# Editing a nanobody against a Bacteroidota peptidyl-prolyl isomerase

The surface covered by the binder consisted of short strands and neighbouring loops on a peptidyl-prolyl cis-trans isomerase from a Bacteroidota bacterium. It offered a mixture of small hydrophobic side chains, acidic groups and exposed backbone.

Target sequence: MKNITLIFLTLFIFGCSESTVKDSKEQETKKVEKPQATNDNKDHMYAIINTNKGEIKIELAYEVTPLTVANFVALAEGDMPNPYAESGVPYYDGLTFHRVMANFMIQGGDPLATGSGNPGYSFKDEFTYLKHDRPGTLSMANSGPGTNGSQFFITHKDTPWLDGKHTVFGYVVKGQDVVNLIEKGDIIGHIEIVRAGQSAEDFNAIAVFEELK

Starting nanobody: QVQLQESGGGLVQAGGSLRLSCAASERLDSILYVGWFRQGPGKEREFAAAIMWSFGFTYYADSVKGRFTISRDNDKNTVYLQMNSLKPDDTAVYYCAADSGWLLRQILREEGMDYWGQGTQVTVSS

Predicted structure:
């Protein structure tokens, strides 16, 4: 248990394995490999949620739902002013999954761990063509129209009855098994935002949120 | 009940270094954050650095980033603060503090800390 924390600390201290956060996409590759038909030419933004049960990697839909992604990223990186965390401290670090419903979803991101907490503001829904159509859908919790704050949920299965009621802003690409193991009270250690490619790197979460809110 | 004991304070010239230690009376396995606050002359006590015990993530106030390094030794239930490139403005009483996570409403703020040490004086002369 304690040694898992040291692995997560490779983000900071000994220069082992993870020198600082890097976009793996910035490279001077002169060695042209054969063209790959996959996603190598697409920019991506990921959230890696580090939990006491393992990592959950989510692709964030930063181009489709820029307002909602901006809020999430700014909170995750400690850039959003709020009444709970010390200035510059990532908002989600140390919070829990306070509500877990079997065969439905895991919900977290409430600094009060009650379902009533918010970051000191709310913002409008951002409904798009993204749907709750698979396990590992990342979506905003709310208490009605336009009440998005900091709480989010990740589904265990498709939940189409939530379409048009909750903003979908990402999908799990790795770690659904971790999502399925999360229990009430499990901890978010940290959420790392990985920016792969120039458009993801140019995404200024605070500026985007202020423009679109 | 966790008791925290600081050591390693003292007088140092500007540009110098000190290493503070904070030893806990019992295991810290159930503690969420352990860290350091400081109170300079005539100032309010402020956050300096912390480590999330189980995960090992570290946090620093802007005023100390790049100069201070927090670390831990699980076997000794001890947290260390390596303070380099010290400035006169770093003069303060340094307090070790721990947050058990029972009060998640205040994160790395003075009001959210459950346990406090007695403090150790650091004086940086010019």
């Amino acid at each position: 248990m304690k040694n898992i924390t040291l692995i997560f600390l490779t983000l900071f201290i000994f220069g082992c394995s993870e020198s600082t956060v890097k976009d793996s996409k910035e490279q001077e590759t002169k060695k042209v490999e054969k063209p790959q038909a996959t996603n190598d030419n697409k920019d991506h933004m990921y959230a890696i949620i580090n939990t006491n049960k393992g990592e959950i990697k989510i692709e964030l839909a930063y181009e489709v739902t820029p307002l909602t992604v901006a809020n999430f990223v700014a909170l995750a990186e400690g850039d959003m002013p709020n009444p709970y965390a010390e200035s510059g401290v990532p908002y989600y670090d140390g919070l829990t999954f306070h509500r877990v419903m079997a065969n439905f979803m895991i919900q977290g991101g409430d600094p009060l761990a009650t379902g009533s907490g918010n970051p000191g503001y709310s913002f409008k829904d951002e409904f798009t063509y993204l749907k709750h159509d698979r396990p590992g859908t990342l979506s905003m919790a709310n208490s009605g129209p336009g009440t998005n704050g900091s709480q989010f949920f990740i589904t265990h299965k498709d939940t189409p009855w939530l379409d048009g009621k909750h903003t979908v802003f990402g999908y799990v690409v790795k770690g659904q098994d971790v999502v399925n193991l999360i229990e009430k009270g499990d901890i978010i250690g940290h959420i790392e935002i990985v920016r792969a490619g120039q458009s993801a790197e140019d995404f200024n979460a605070i500026a985007v949120f202020e423009e679109l809110k | 009940q966790v008791q925290l004991q600081e050591s390693g304070g003292g007088l140092v010239q500007a540009g110098g270094s000190l290493r503070l230690s904070c030893a806990a009376s019992e295991r810290l396995d159930s503690i969420l954050y352990v860290g350091w606050f400081r109170q300079g002359p005539g100032k309010e006590r402020e956050f300096a650095a912390a480590i999330m015990w189980s995960f090992g993530f570290t946090y620093y106030a802007d005023s100390v980033k790049g100069r201070f390094t927090i670390s831990r030794d699980n076997d000794k239930n001890t947290v260390y603060l390596q303070m380099n490139s010290l400035k006169p403005d770093d003069t303060a009483v340094y307090y070790c503090a721990a947050d058990s996570g029972w009060l998640l409403r205040q994160i790395l703020r003075e009001e959210g800390m459950d346990y406090w040490g007695q403090g150790t004086q650091v004086t940086v002369s010019s």

All structures and effects were derived from computational predictions, and none was measured. Each candidate was compared with the baseline, the best design up to that point, and its edits were discarded unless stated otherwise. Edited residues belong to the nanobody, which is numbered sequentially rather than by an antibody scheme.

## Gly56 to His and Tyr59 to Phe

With these CDR2 edits in place, the binder was predicted to fall far short of the baseline. Tyr59 had rested on target Val89, Pro90 and Asp93, hydrogen-bonding to the last, whereas Gly56 had no steady contact. Phenylalanine lacks the bonding hydroxyl, but the candidate could not be placed reliably, and either edit may have been responsible.

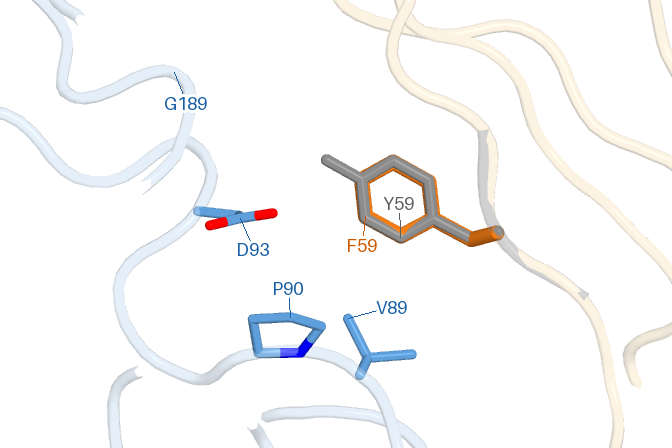
Tyr59 to Phe, overlaid on the baseline pose near target Val89, Pro90 and Asp93, with the old side chain gray, the new one orange and target residues blue. The close-ups each come from a single predicted structure, whose polar contacts are dashed; some don't hold up in repeat predictions, and the text doesn't count them.

## Trp53 to Tyr, Thr58 to Ile and Tyr59 to Val

These edits had one computed consequence for complex formation: a large loss. No dependable pose emerged. Of the three original residues, only Tyr59 had steadily touched the target, so losing its ring and hydroxyl was the likeliest cause.

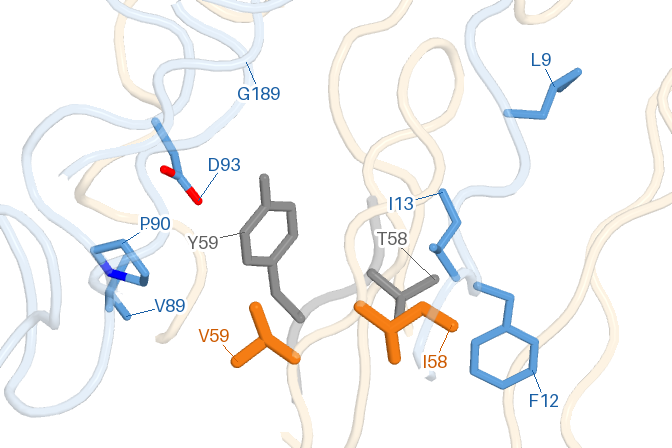
Tyr59 to Val and Thr58 to Ile, with target Val89, Pro90 and Asp93.

## Leu104 to Asn and Gln106 to Leu

In silico, affinity improved with this CDR3 pair, which entered the baseline. The pose shifted, although both positions stayed peripheral. Residue 104 still grazed target Pro111 but left Gly94 and Thr96, while residue 106 still brushed target Pro83 and Tyr84. Leucine may suit those two rings better than glutamine, but such light contacts did not explain the gain.

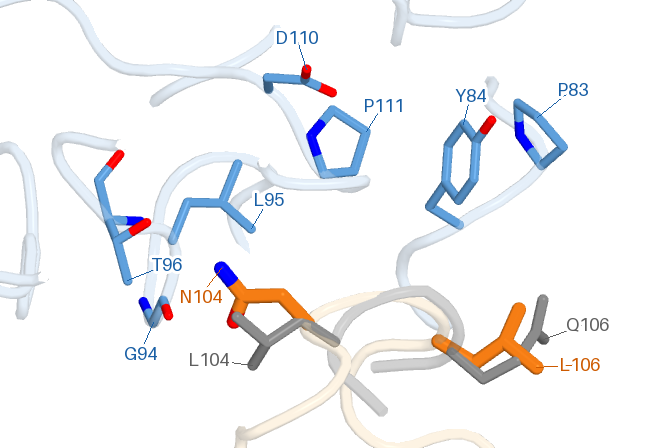
Leu104 to Asn and Gln106 to Leu, with target Pro83, Tyr84 and Pro111.

## Phe55 to Leu, Tyr59 to Trp and Arg105 to Ser

Together, these edits likely disfavored complex formation strongly. The modelled placement became uncertain. Besides altering Tyr59, they removed the Phe55 ring from target Thr51, Asn52, Ile187 and Gly189, and the long Arg105 chain from target Tyr84 and Leu112. Their effects could not be separated.

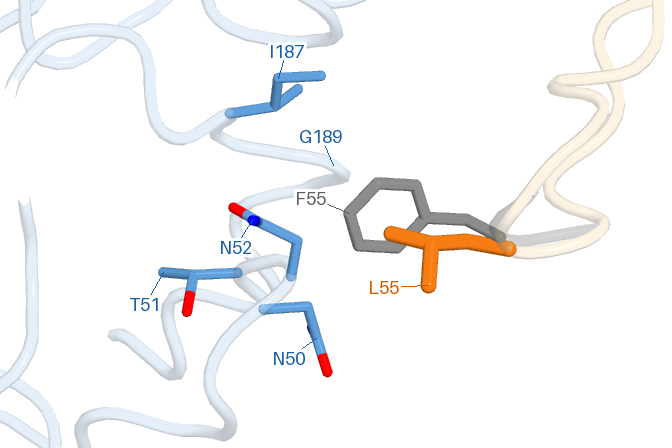
Phe55 to Leu, overlaid on the baseline pose near target Thr51, Asn52, Ile187 and Gly189.

## Ile107 to Thr

The predicted outcome of Ile107 to Thr was a gain in binding, and the edit was carried forward. This CDR3 residue kept its backbone hydrogen bonds to target Tyr84 and Glu86 and its packing on Ala85, but no longer reached Leu95. Threonine retains isoleucine's β-branch in a smaller, more polar form, which may fit better beside the target's backbone.

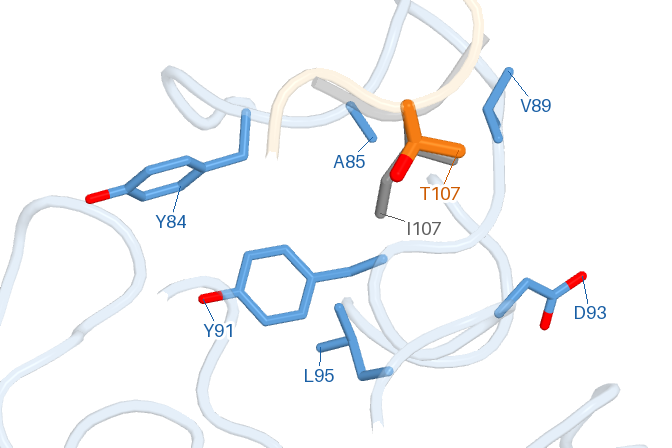
Ile107 to Thr, with target Tyr84, Ala85 and Leu95.

## Asp99 to Glu

With Asp99 to Glu in place, the binder underperformed the baseline in prediction. Neither residue contacted the target steadily. Elsewhere, Tyr59 gained contact with target Val89 and Arg105 with target Gly94, which left the decline unexplained. The longer side chain may have disturbed the base of CDR3.

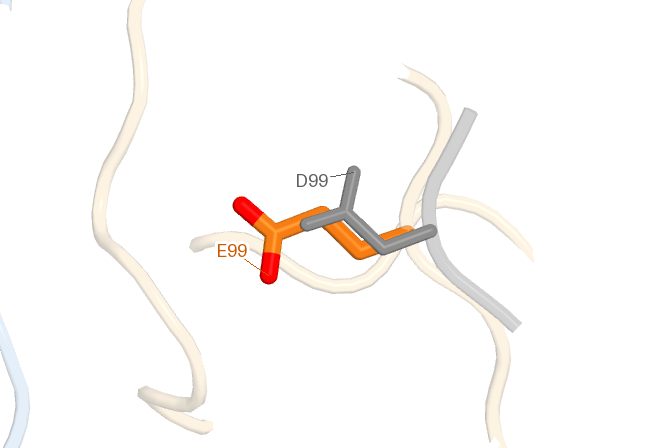
Asp99 to Glu, with no target residue close enough to be drawn.

## Arg109 to Ala

For Arg109 to Ala, the computed consequence was a large loss of binding. Arginine in CDR3 had lain against target Ala85 and Glu86, whereas alanine only skimmed Glu86. Framework residue Phe47 also lost its contact with that glutamate. A long, positively charged side chain appeared well suited to this acidic loop.

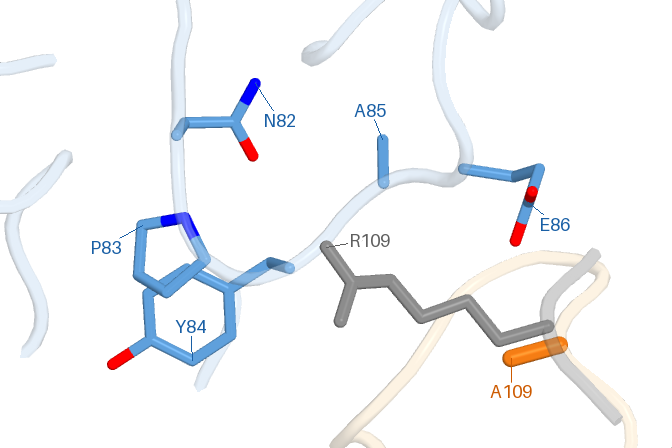
Arg109 to Ala, with target Ala85 and Glu86.

## Tyr59 to Met and Tyr115 to Arg

In silico, this candidate's affinity declined sharply. It had no reliable pose. Since Tyr115 had made no steady contact, suspicion fell on methionine, which could reproduce neither the ring of Tyr59 against target Pro90 nor its hydrogen bond to Asp93.

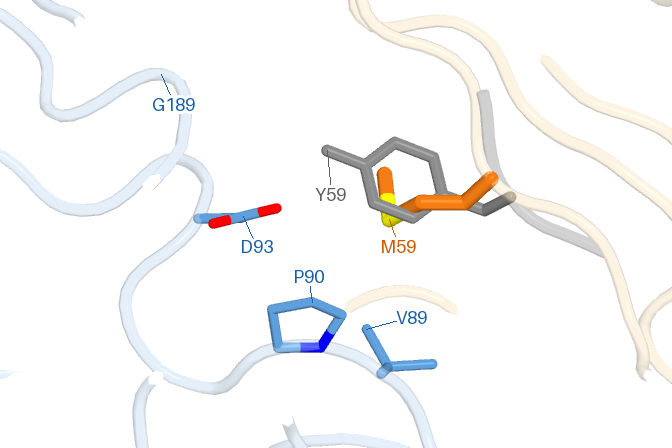
Tyr59 to Met, with target Val89, Pro90 and Asp93.

## Phe57 to His, Thr107 to Phe and Leu108 to Phe

This combination likely disfavored complex formation by a wide margin. His57 retained target His190 but lost Asn50 and Gly189. Phe107 reached target Val89 and Asp93 but gave up the backbone bond to Glu86, while Phe108 stayed on Val89. The pose shifted, and both Phe47 and Arg109 left target Glu86, suggesting that the added bulk displaced CDR3.

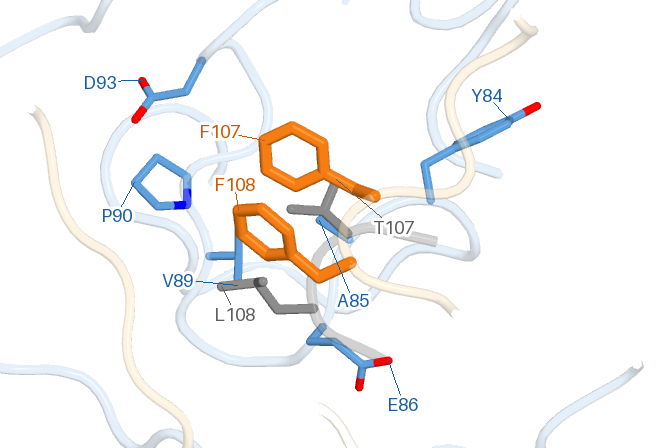
Thr107 to Phe and Leu108 to Phe, with target Tyr84, Ala85, Glu86 and Val89.

## Thr107 to Ala, Leu108 to Thr and Tyr115 to Arg

The expected outcome of these edits was a large loss of binding. Ala107 made no steady contact, even through its backbone, and Thr108 only grazed target Glu86 and Val89. Position 115 remained unengaged. Phe47 also lost target Glu86, and Arg109 lost target Ala85. The smaller side chains may have failed to seat the loop.

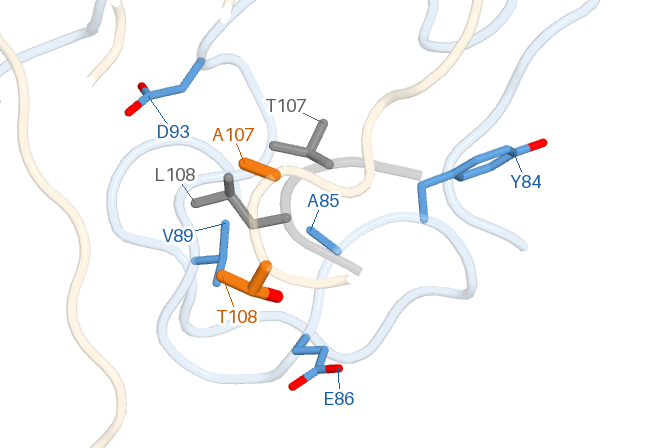
Thr107 to Ala and Leu108 to Thr, with target Tyr84, Ala85, Glu86 and Val89.

## Tyr33 to Leu, Arg109 to Val and Tyr115 to Trp

With these edits in place, the modelled binder underperformed the baseline. It adopted a different pose, in which none of the three residues made steady contact. The hydrogen bond from CDR1 Tyr33 to the backbone of target Asp93 disappeared, as did the packing of Arg109. The decline agreed with the earlier shortening of Arg109, without isolating it.

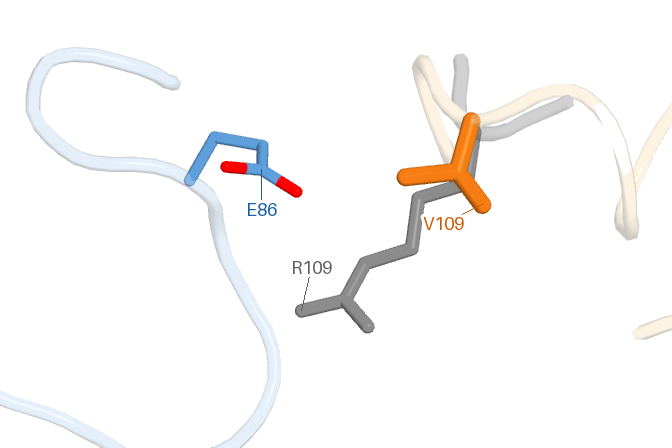
Arg109 to Val near target Glu86, with the earlier binder overlaid on the new pose.

## Phe57 to Pro and Asp114 to Ser

This pair's computed consequence was a large loss of binding. Phe57 had covered target Asn50, Gly189 and His190, but proline only brushed the last two. Position 114 had no steady contact in either form. Proline probably removed useful packing and may have strained the CDR2 backbone.

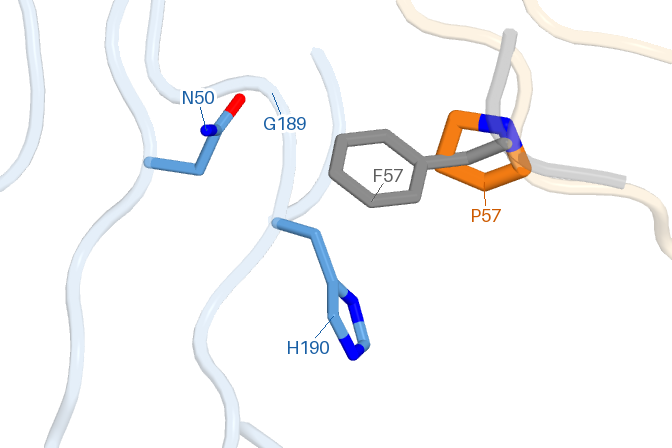
Phe57 to Pro, with target Asn50, Gly189 and His190.

## Tyr59 to Arg and Arg105 to Thr

In silico, affinity fell far below the baseline with these edits. No trustworthy placement was found. Arginine might in principle pair with target Asp93, but it lacked the tyrosine ring, and threonine was probably too short to replace Arg105 against target Tyr84, Pro111 and Leu112.

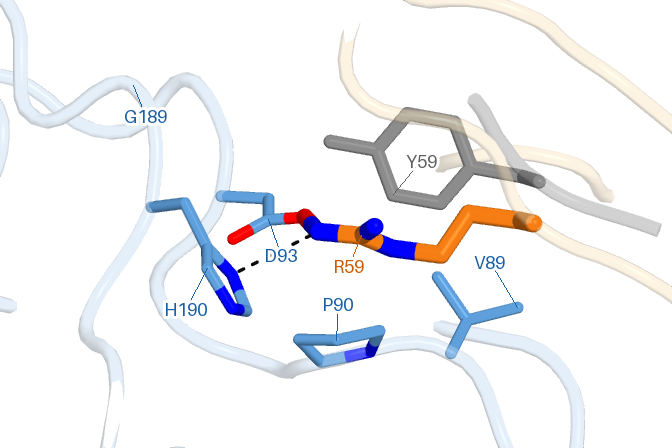
Tyr59 to Arg, with target Val89, Pro90 and Asp93.

## Tyr115 to Asp

Tyr115 to Asp likely left complex formation essentially unaffected, and it was not retained. Neither side chain engaged the target steadily, although Tyr59 picked up target Val89 and Arg109 picked up target Tyr84. This tolerance suggested that the earlier losses involving position 115 arose mainly from the accompanying edits.

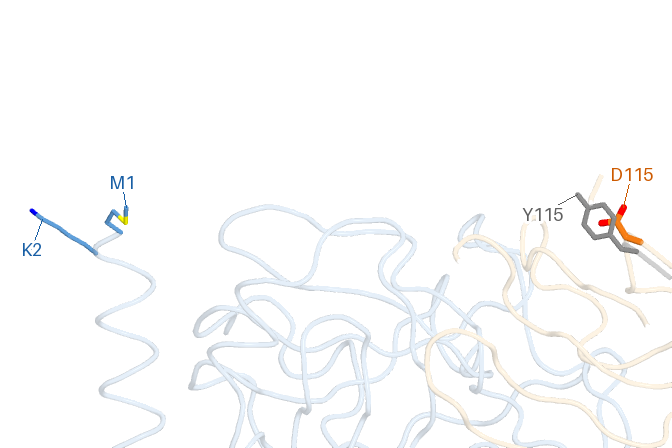
Tyr115 to Asp, with target Met1 and Lys2.

## Arg109 to Met and Tyr115 to Val

The predicted outcome of these edits was a loss of binding. Methionine preserved packing on target Ala85 and Glu86 and added Tyr84, while Val115 stayed out of contact. The loss was milder than with alanine, suggesting that length at 109 helped but that arginine's charged tip also mattered.

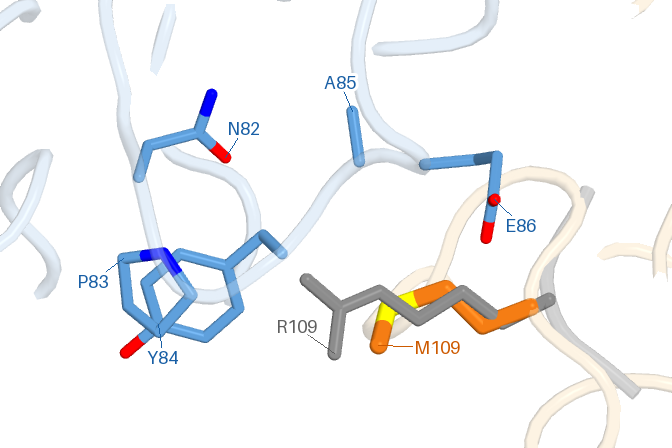
Arg109 to Met, with target Tyr84, Ala85 and Glu86.

## Trp102 to Lys, Thr107 to Gln and Arg109 to Ala

With these CDR3 edits in place, the binder was predicted to trail the baseline by far. The pose shifted, and residue 102 left target Gly185. Gln107 lost both backbone bonds and merely skirted target Val89, Asp93 and Leu95. Ala109 made no steady contact, and Phe47 left target Glu86. Arg109 to Ala had caused a large loss alone, so the other edits could not be judged.

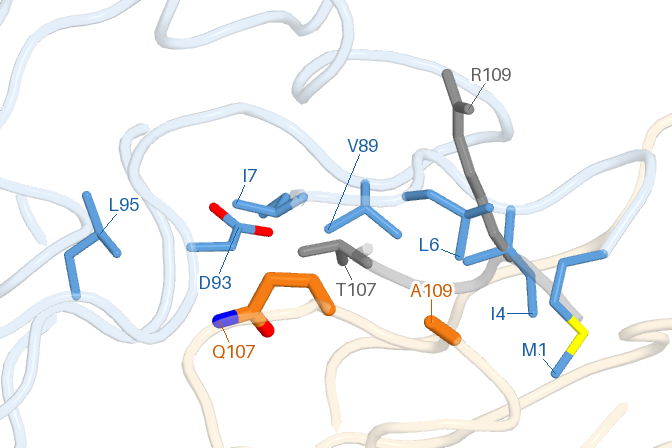
Thr107 to Gln and Arg109 to Ala, with target Val89, Asp93 and Leu95.

## Tyr33 to Phe, Trp102 to Gly and Glu110 to Arg

These edits had a different computed consequence for binding: a gain. All three entered the baseline. Phe33 exchanged the hydrogen bond to target Asp93 for packing on Gly94, whose lack of a side chain may accommodate a flat ring. Gly102 gave up target Gly185, and position 110 remained without steady contact. Both lost contacts were apparently dispensable, but no single edit could be credited.

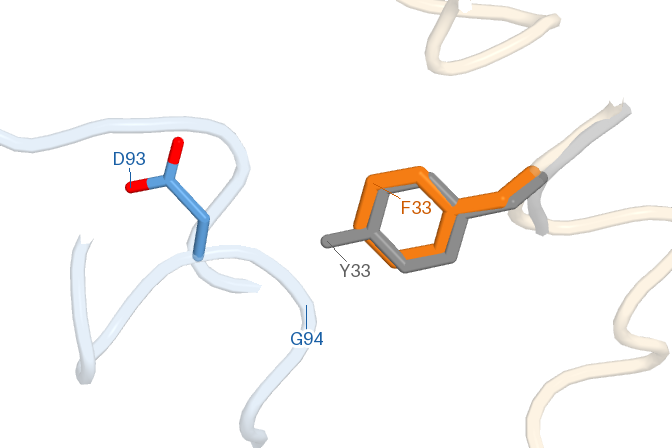
Tyr33 to Phe, with target Asp93 and Gly94.

## Phe55 to Tyr

In silico, the affinity of the Phe55 to Tyr candidate declined. Tyrosine hydrogen-bonded to the backbone of target Asn52 and kept Ile187 and Gly189, but lost the packing on Thr51. The new bond may not have repaid the cost of accommodating a hydroxyl.

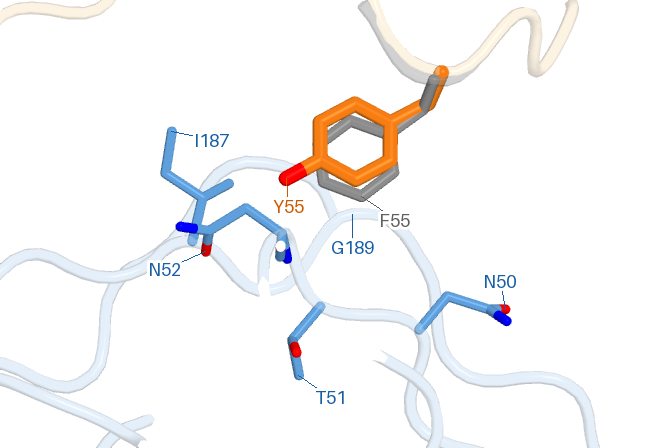
Phe55 to Tyr, with target Thr51, Asn52, Ile187 and Gly189.

## The resulting design

The best design carried Tyr33 to Phe, Trp102 to Gly, Leu104 to Asn, Gln106 to Leu, Ile107 to Thr and Glu110 to Arg. Its interface was modelled with confidence, and its predicted binding far exceeded that of the starting nanobody.

Final sequence: QVQLQESGGGLVQAGGSLRLSCAASERLDSILFVGWFRQGPGKEREFAAAIMWSFGFTYYADSVKGRFTISRDNDKNTVYLQMNSLKPDDTAVYYCAADSGGLNRLTLRREGMDYWGQGTQVTVSS

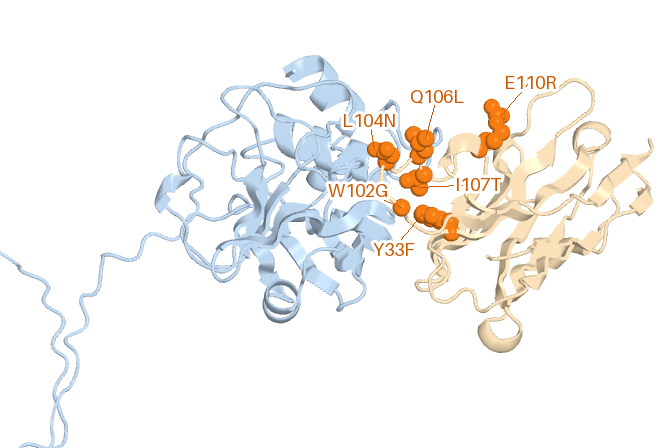
The final complex, with the target pale blue, the binder pale orange and side chains that differ from the start as orange spheres.

## What the target asks of a binder

In CDR2, the predictions favored three aromatic residues: Phe55 against target Thr51, Asn52, Ile187 and Gly189, Phe57 against target Asn50, Gly189 and His190, and Tyr59 packing on target Pro90 and bonding to Asp93. Every candidate that replaced Tyr59 lost a reliable pose, although each also carried other edits.

In CDR3, they favored a compact, β-branched Thr107 whose backbone paired with target Tyr84 and Glu86, a hydrophobic Leu108 on target Val89, and a long, positive Arg109 over target Ala85 and Glu86. Leu106 on target Tyr84, Arg105 on target Leu95 and Pro111, and Phe33 on target Gly94 also contributed to the final interface, while position 115 appeared tolerant.

The predictions argued against shortening or neutralizing Arg109, adding a hydroxyl to Phe55 and lengthening Asp99. On the weaker evidence of combined edits, they also disfavored replacing Phe57 and making positions 107 and 108 markedly bulkier or smaller.